Mutating a nanobody against a Longimonas CARDB domain-containing protein

The starting design was a 113-residue nanobody (VHH), modelled against a CARDB domain-containing protein from Longimonas, possibly just one domain of it. All structures and binding effects here were computed, and none was measured.

Target: MLSLLLLGGIGVGCGSDASSRSEDIEVRNFRYVEQPNGEREFTADVHNTGSEDIPIAQIEVSLFDETGAQMGTQHIEVEDIPSNGSRSFTQALAHDGPVGQARVNSVMVP

Starting nanobody: QVQLQESGGGLVQAGGSLRLSCAASGNISSIFVMGWYRQAPGKEREFVAAIFSSGTTAYADSVKGRFTISRDNAKNTVYLQMNSLKPEDTAVYYCASINRKYWGQGTQVTVSS

Modelled complex:
């Protein structure tokens, strides 16, 4: 007796919300670099694994000194991230202090 | 805590305009992203527009070119200017502090044909 029915065409009733689509964002090749002229900046590729375009995502970067003590955060907005596509960014460090390392902490999609 | 109060909803004919306001009060120092969502009867709540503290804005495809989000930092108020309204824009519109996940009570917008 086959008792398992595959139901194609049942609407799941799920809509998109900000928390669901943030799981579709992958931050790749994140780097914190100091240029020869002393400019300090972040670079990364932001990839959307989802089926919908993402008009904007905010990346939260945690900032640390050389000893690993947290110094704060910086937010980076990335616009127009197409479905199954990527956007690259370069963003200056917006902190005057001696930031020794940085990490992506979270991503938010509104 | 944070309180969000929407205003400006109402009944309007197709092709008309409305401006929604969202006043924020309370402990607002950590709010970085404000926005608007909407929910029509029997449908999921959907994103409409957002504005970041940087001034960067974002819109759902269905409203691009017709809706404009803006803010007045002196008044802690976010606006949604809605032009060229269509019957499918009929919904309860919610103001939100998206990064803090605070919501207003909603304001009804009804667009008649």

Numbering is sequential along each chain, with no antibody scheme, and residues are the binder's unless marked as the target's. Framework Y37 and F47 and CDR2 A50 gathered around target P110, while V33 in CDR1 rested on target M108. In CDR2, F52 lay across target I56, Q58, E77 and P110, S54 hydrogen-bonded to target E77, T56 touched target E79, and A58 touched target I56. Framework D61 sat near a like charge, target D53.

1. The first step was V33F/F52W/I98L. V33 had rested on target M108, F52 had covered the patch around target I56, and I98 in CDR3 had grazed target M108 and P110. Relative to the running best, still the starting design, the variant was predicted to bind worse. It had no reliable pose. Two larger aromatics may have crowded the interface, but no mutation could be blamed individually.

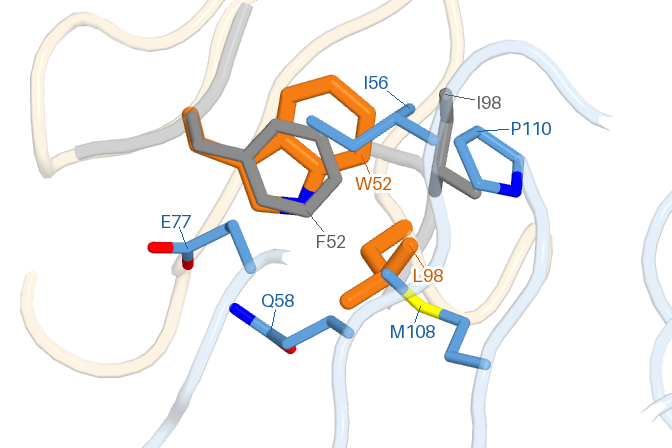
F52W and I98L on the earlier pose near target I56, Q58, E77, M108 and P110, with old side chains gray, new ones orange and target residues blue. Each close-up shows one of several predicted models, with close polar atoms joined by dashes; the text counts only contacts that most of the models share.

2. F52D put a carboxylate in place of the ring lying on target I56, Q58, E77 and P110. If tested, it should come out behind the running best. The model could not place it with confidence. An acid near target E77 and E79 would plausibly be repelled, and it offers little to the nonpolar I56.

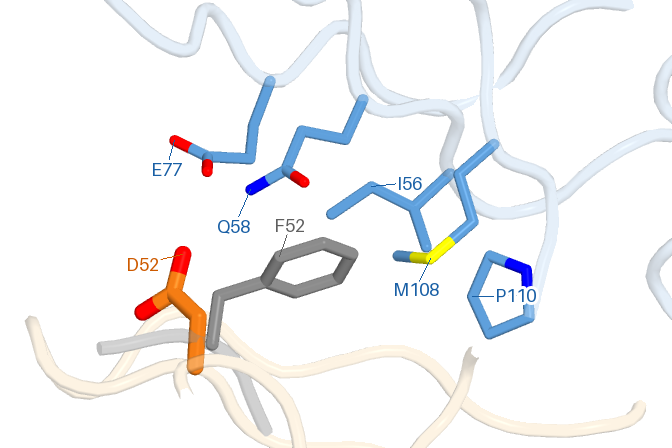
F52D overlaid on the earlier pose, with target I56, Q58, E77, M108 and P110.

3. F32L/F52W changed F32, which had no stable contact, along with the ring over target I56 and its neighbours. The comparison with the running best predicted weaker binding. No dependable pose emerged. Both tryptophan variants had lost, suggesting too much bulk at 52, although W52 was never tried alone.

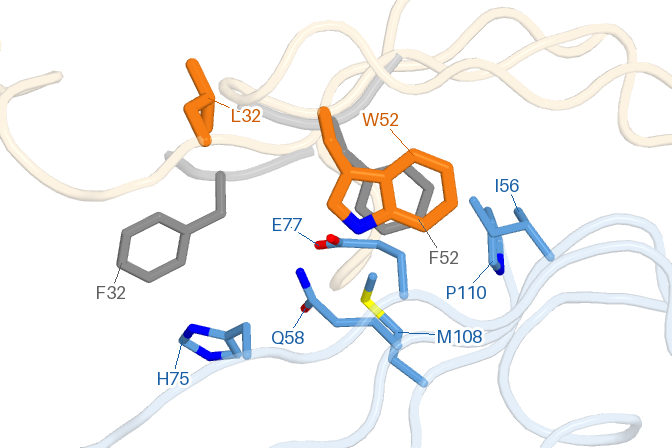
F52W and F32L overlaid on the earlier pose, around target I56, Q58, H75, E77 and P110.

4. V33L/T57S lengthened the side chain on target M108 and trimmed T57, which had no lasting contact. The computed verdict was that binding worsened. The pose was again uncertain, so the contacts offered no explanation.

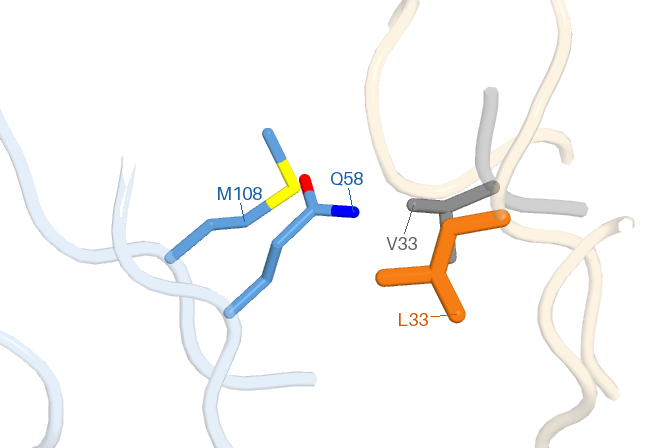
V33L beside target Q58 and M108.

5. F52S swapped the ring spanning target I56, Q58, E77 and P110 for a small hydroxyl side chain. Relative to the running best, it was predicted to bind far better, and it was carried forward. The pose shifted, with S52 touching target I56 and hydrogen-bonding to target E79. V33 gained contact with target I56 and Q58, including a backbone hydrogen bond to Q58, and D61 no longer sat close to target D53. Removing the ring probably let the nanobody settle into a better fit, with a hydroxyl that suited the acidic surroundings.

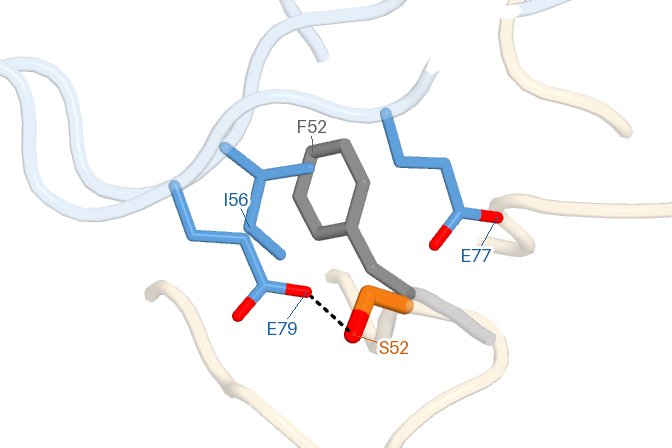
F52S, with the old binder overlaid on the new pose, near target I56, E77 and E79.

6. Next came S52Y/A58S/R100K. In the shifted pose, S52 had bonded to target E79, A58 had rested on target P55, and R100 had hydrogen-bonded to the backbone of target V109. In a test, this variant would be expected to fall far behind the running best. It had no trustworthy pose. Restoring a ring at 52 was one suspect, but the other mutations also altered contacting residues.

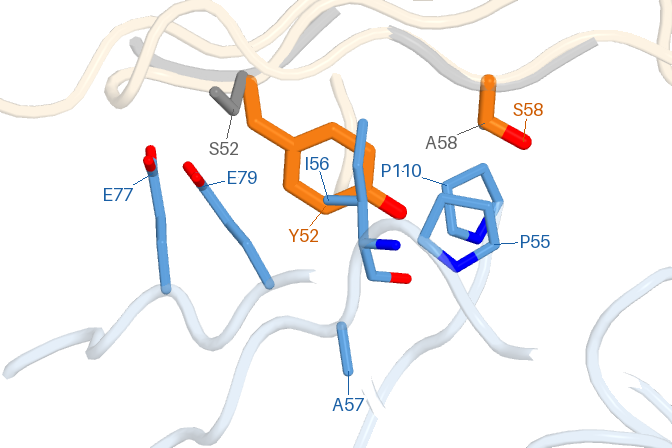
S52Y and A58S overlaid on the earlier pose, near target P55, I56, E77, E79 and P110.

7. S52V/T57A removed two hydroxyls. S52 had touched target I56 and bonded to target E79, while T57 had brushed target P55 and I56. Against the running best, the prediction came back much worse. V52 lay against target I56 and E77 without the hydrogen bond, and A57 only skimmed I56. Valine's short, branched shape may have compensated poorly for the lost bond, though T57A could also have contributed.

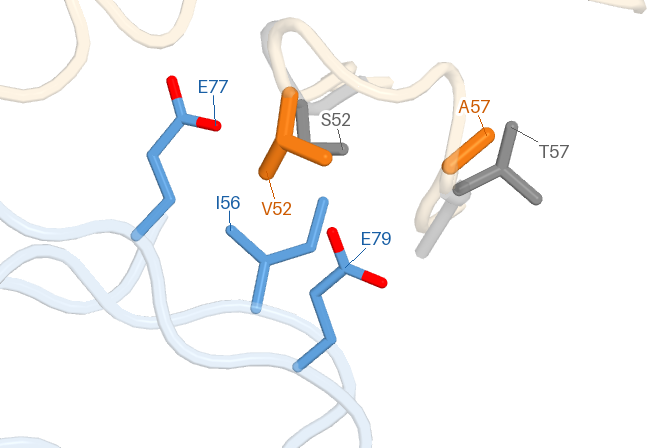
S52V and T57A with target I56, E77 and E79.

8. S52M/I98G/N99D replaced the same serine and two CDR3 residues. I98 had pressed against target Q58 and M108 through P110, and N99 against target M108. Predicted binding improved, and all three mutations joined the running best. The pose moved again: M52 lay on target I56 and E77, while G98 and D99 kept only light contacts. V33 traded target I56 and Q58 for M108, Y37 met target P110, and F47 met target P55. Flexible methionine and a slimmer CDR3 may have let the framework close in, but their contributions were not separated. Evidently the serine's hydrogen bond was dispensable in this pose.

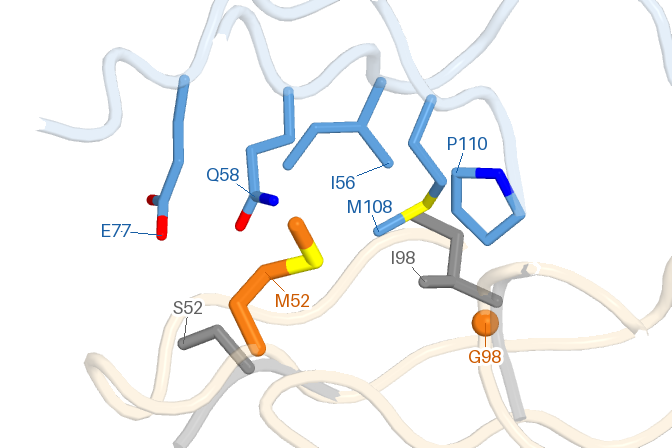
S52M and I98G, with the old binder overlaid on the new pose, near target I56, Q58, E77, M108 and P110.

9. D99R reversed the charge of a residue that only brushed target M108. Relative to the running best, it was predicted to bind far worse. No convincing pose was found. Arginine's length may have been the problem, although this mutation alone could not distinguish size from charge.

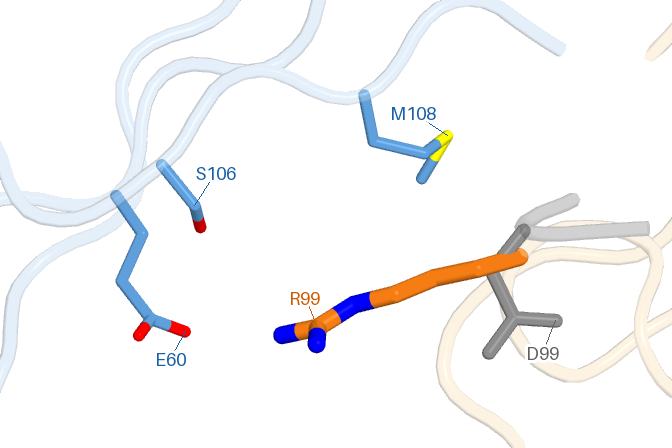
D99R overlaid on the earlier pose, with target E60, S106 and M108.

10. In S54N/Y59L/R100D, the outgoing S54 had bonded to target E77, and Y59 had grazed target P55. R100 had touched target S20 and hydrogen-bonded to the backbone of target S19 and P110. If tested, the variant should trail the running best by a wide margin. Its placement was unreliable. Aspartate cannot donate arginine's hydrogen bonds, a plausible cost alongside the change at 54.

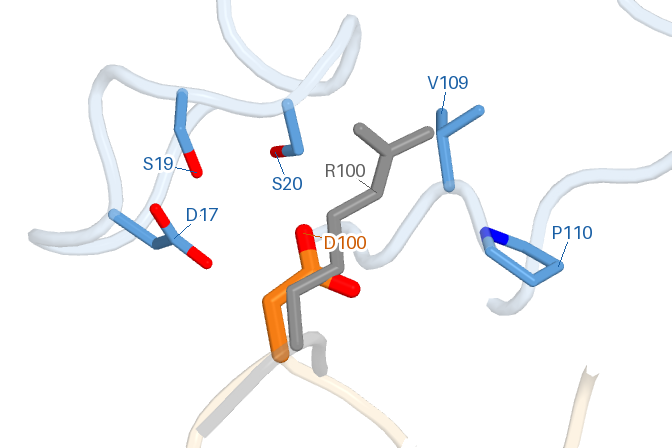
R100D overlaid on the earlier pose, among target D17, S19, S20, V109 and P110.

11. G98E/D99M/R100A rewrote three consecutive CDR3 residues. G98 and D99 had sat lightly by target M108, and R100 had held the backbone of target S19 and P110. The computed comparison with the running best read far worse. The model settled on no clear pose. Added bulk at 98 and 99, the loss of arginine's donors, or both could have been responsible.

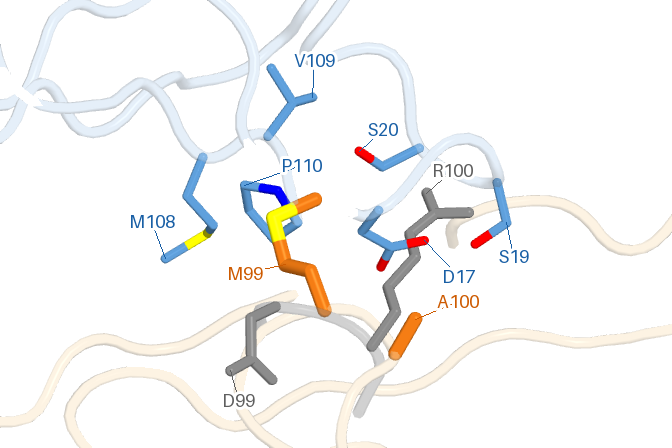
R100A and D99M overlaid on the earlier pose, near target D17, S19, S20, M108 and P110.

12. A50L/A58F/Y59F enlarged A50, against target P110, and A58, against target P55 and I56. It also removed the hydroxyl of Y59, which skimmed target P55. The verdict was a large drop in predicted binding. The pose was uncertain. Both alanines already reached the target, so larger side chains may have had nowhere to go.

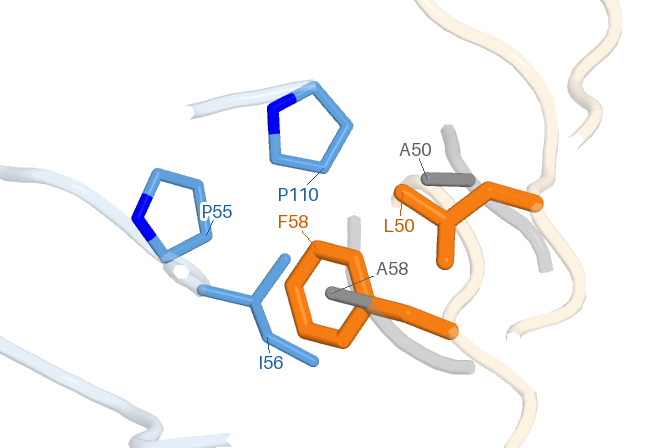
A58F and A50L with target P55, I56 and P110.

13. S54G/T56A/Y59K replaced both hydroxyl residues bonded to target E77, plus the tyrosine at the edge of target P55. Relative to the running best, modelled binding was much weaker. G54 had no stable contact, A56 grazed target I56 and E79, and K59 still brushed target P55. R100 switched a backbone bond from target P110 to V109. Leaving E77 without those hydroxyl partners was the likeliest cost, though it was not isolated.

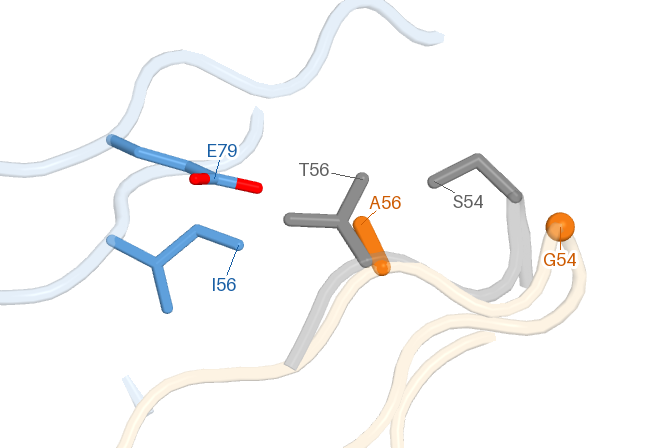
T56A and S54G, with the old binder overlaid on the new pose, beside target I56 and E79.

14. F32Y/V33M/D99Y changed F32, which lacked a steady contact, V33, on target M108 and P110, and D99, just touching target M108. If tested, it should finish far behind the running best. Yet Y32 reached target H75, and Y99 hydrogen-bonded to target Q58 and lay along target M108 through P110. M33 kept only target P110, and R100 exchanged its bond to target S19 for one to V109. The added contacts may have come at the expense of the existing fit.

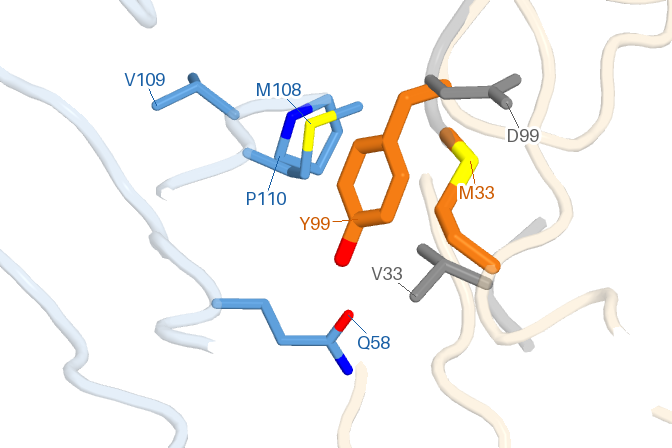
D99Y and V33M with target Q58, M108, V109 and P110.

15. D99E added one methylene to the acid that grazed target M108. Against the running best, the prediction was far worse. E99 leaned more firmly on target M108, and R100 gained a bond to the backbone of target V109, so the contacts did not explain the loss. With the charge unchanged, and R, M and Y variants also losing, side-chain length looked like the common factor.

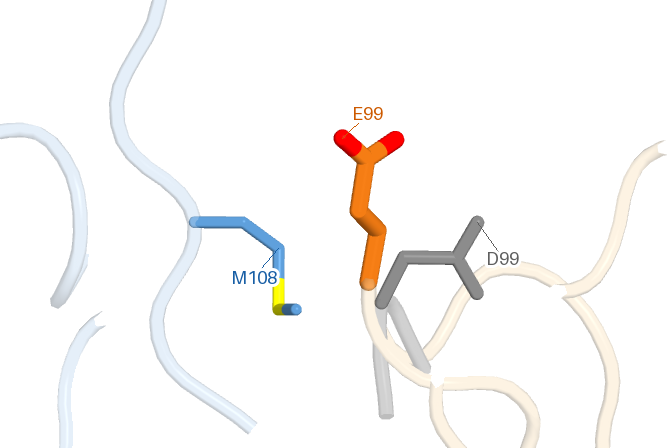
D99E beside target M108.

16. F32K/S53G changed two residues that had no persistent contact with the target. The computed verdict was improved binding, and both mutations were kept. K32 still made no steady contact, G53 just reached target E77, and R100 lost its bond to target S19. These contacts did little to explain the gain. Lysine might have complemented the acidic target from a distance, or glycine might have relaxed CDR2.

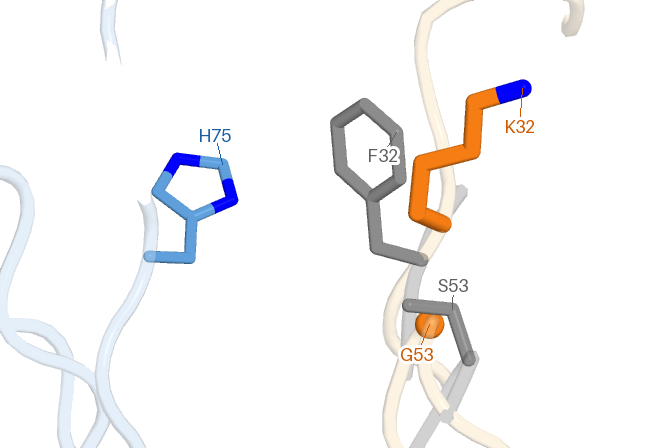
S53G and F32K with target H75.

The best design overall came from step 16 and carried F32K/F52M/S53G/I98G/N99D relative to the start. It was predicted to bind far better than the starting nanobody, with a confidently modelled interface.

Final nanobody: QVQLQESGGGLVQAGGSLRLSCAASGNISSIKVMGWYRQAPGKEREFVAAIMGSGTTAYADSVKGRFTISRDNAKNTVYLQMNSLKPEDTAVYYCASGDRKYWGQGTQVTVSS

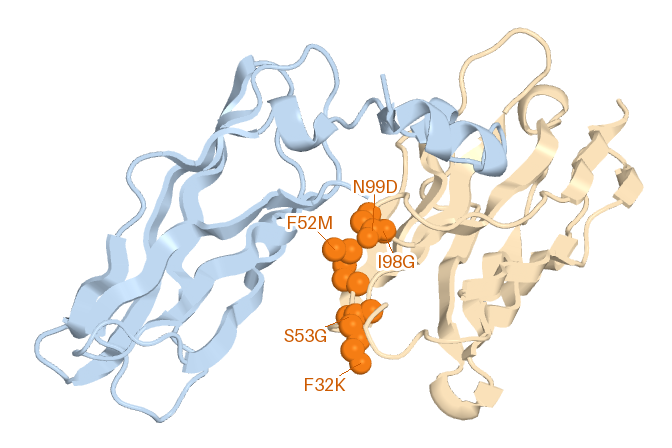
The final complex, with the target pale blue, the binder pale orange and side chains that differ from the start as orange spheres.

For this target, the predictions favored a nonpolar surface around its P55, I56, M108 and P110. The binder supplied this with aromatic Y37 and F47, compact V33, A50 and A58, and flexible M52. Serine also served at 52 in a different pose, whereas aspartate and the variants with aromatic rings there fared worse. On the polar side, the predictions favored keeping the S54 and T56 hydroxyls for target E77, and R100 as a donor to the backbone of target P110. Much of this evidence came from combined mutations, as did the support for K32, G53 and G98.

The predictions argued against an acid at 52, a side chain longer than aspartate at 99, and added bulk at 33, 50 or 58. D61 remained near target D53, a possible repulsion that no mutation at 61 tested. Overall, modelled binding favored side chains that let the two surfaces settle together, and extra contacts alone did not ensure a gain.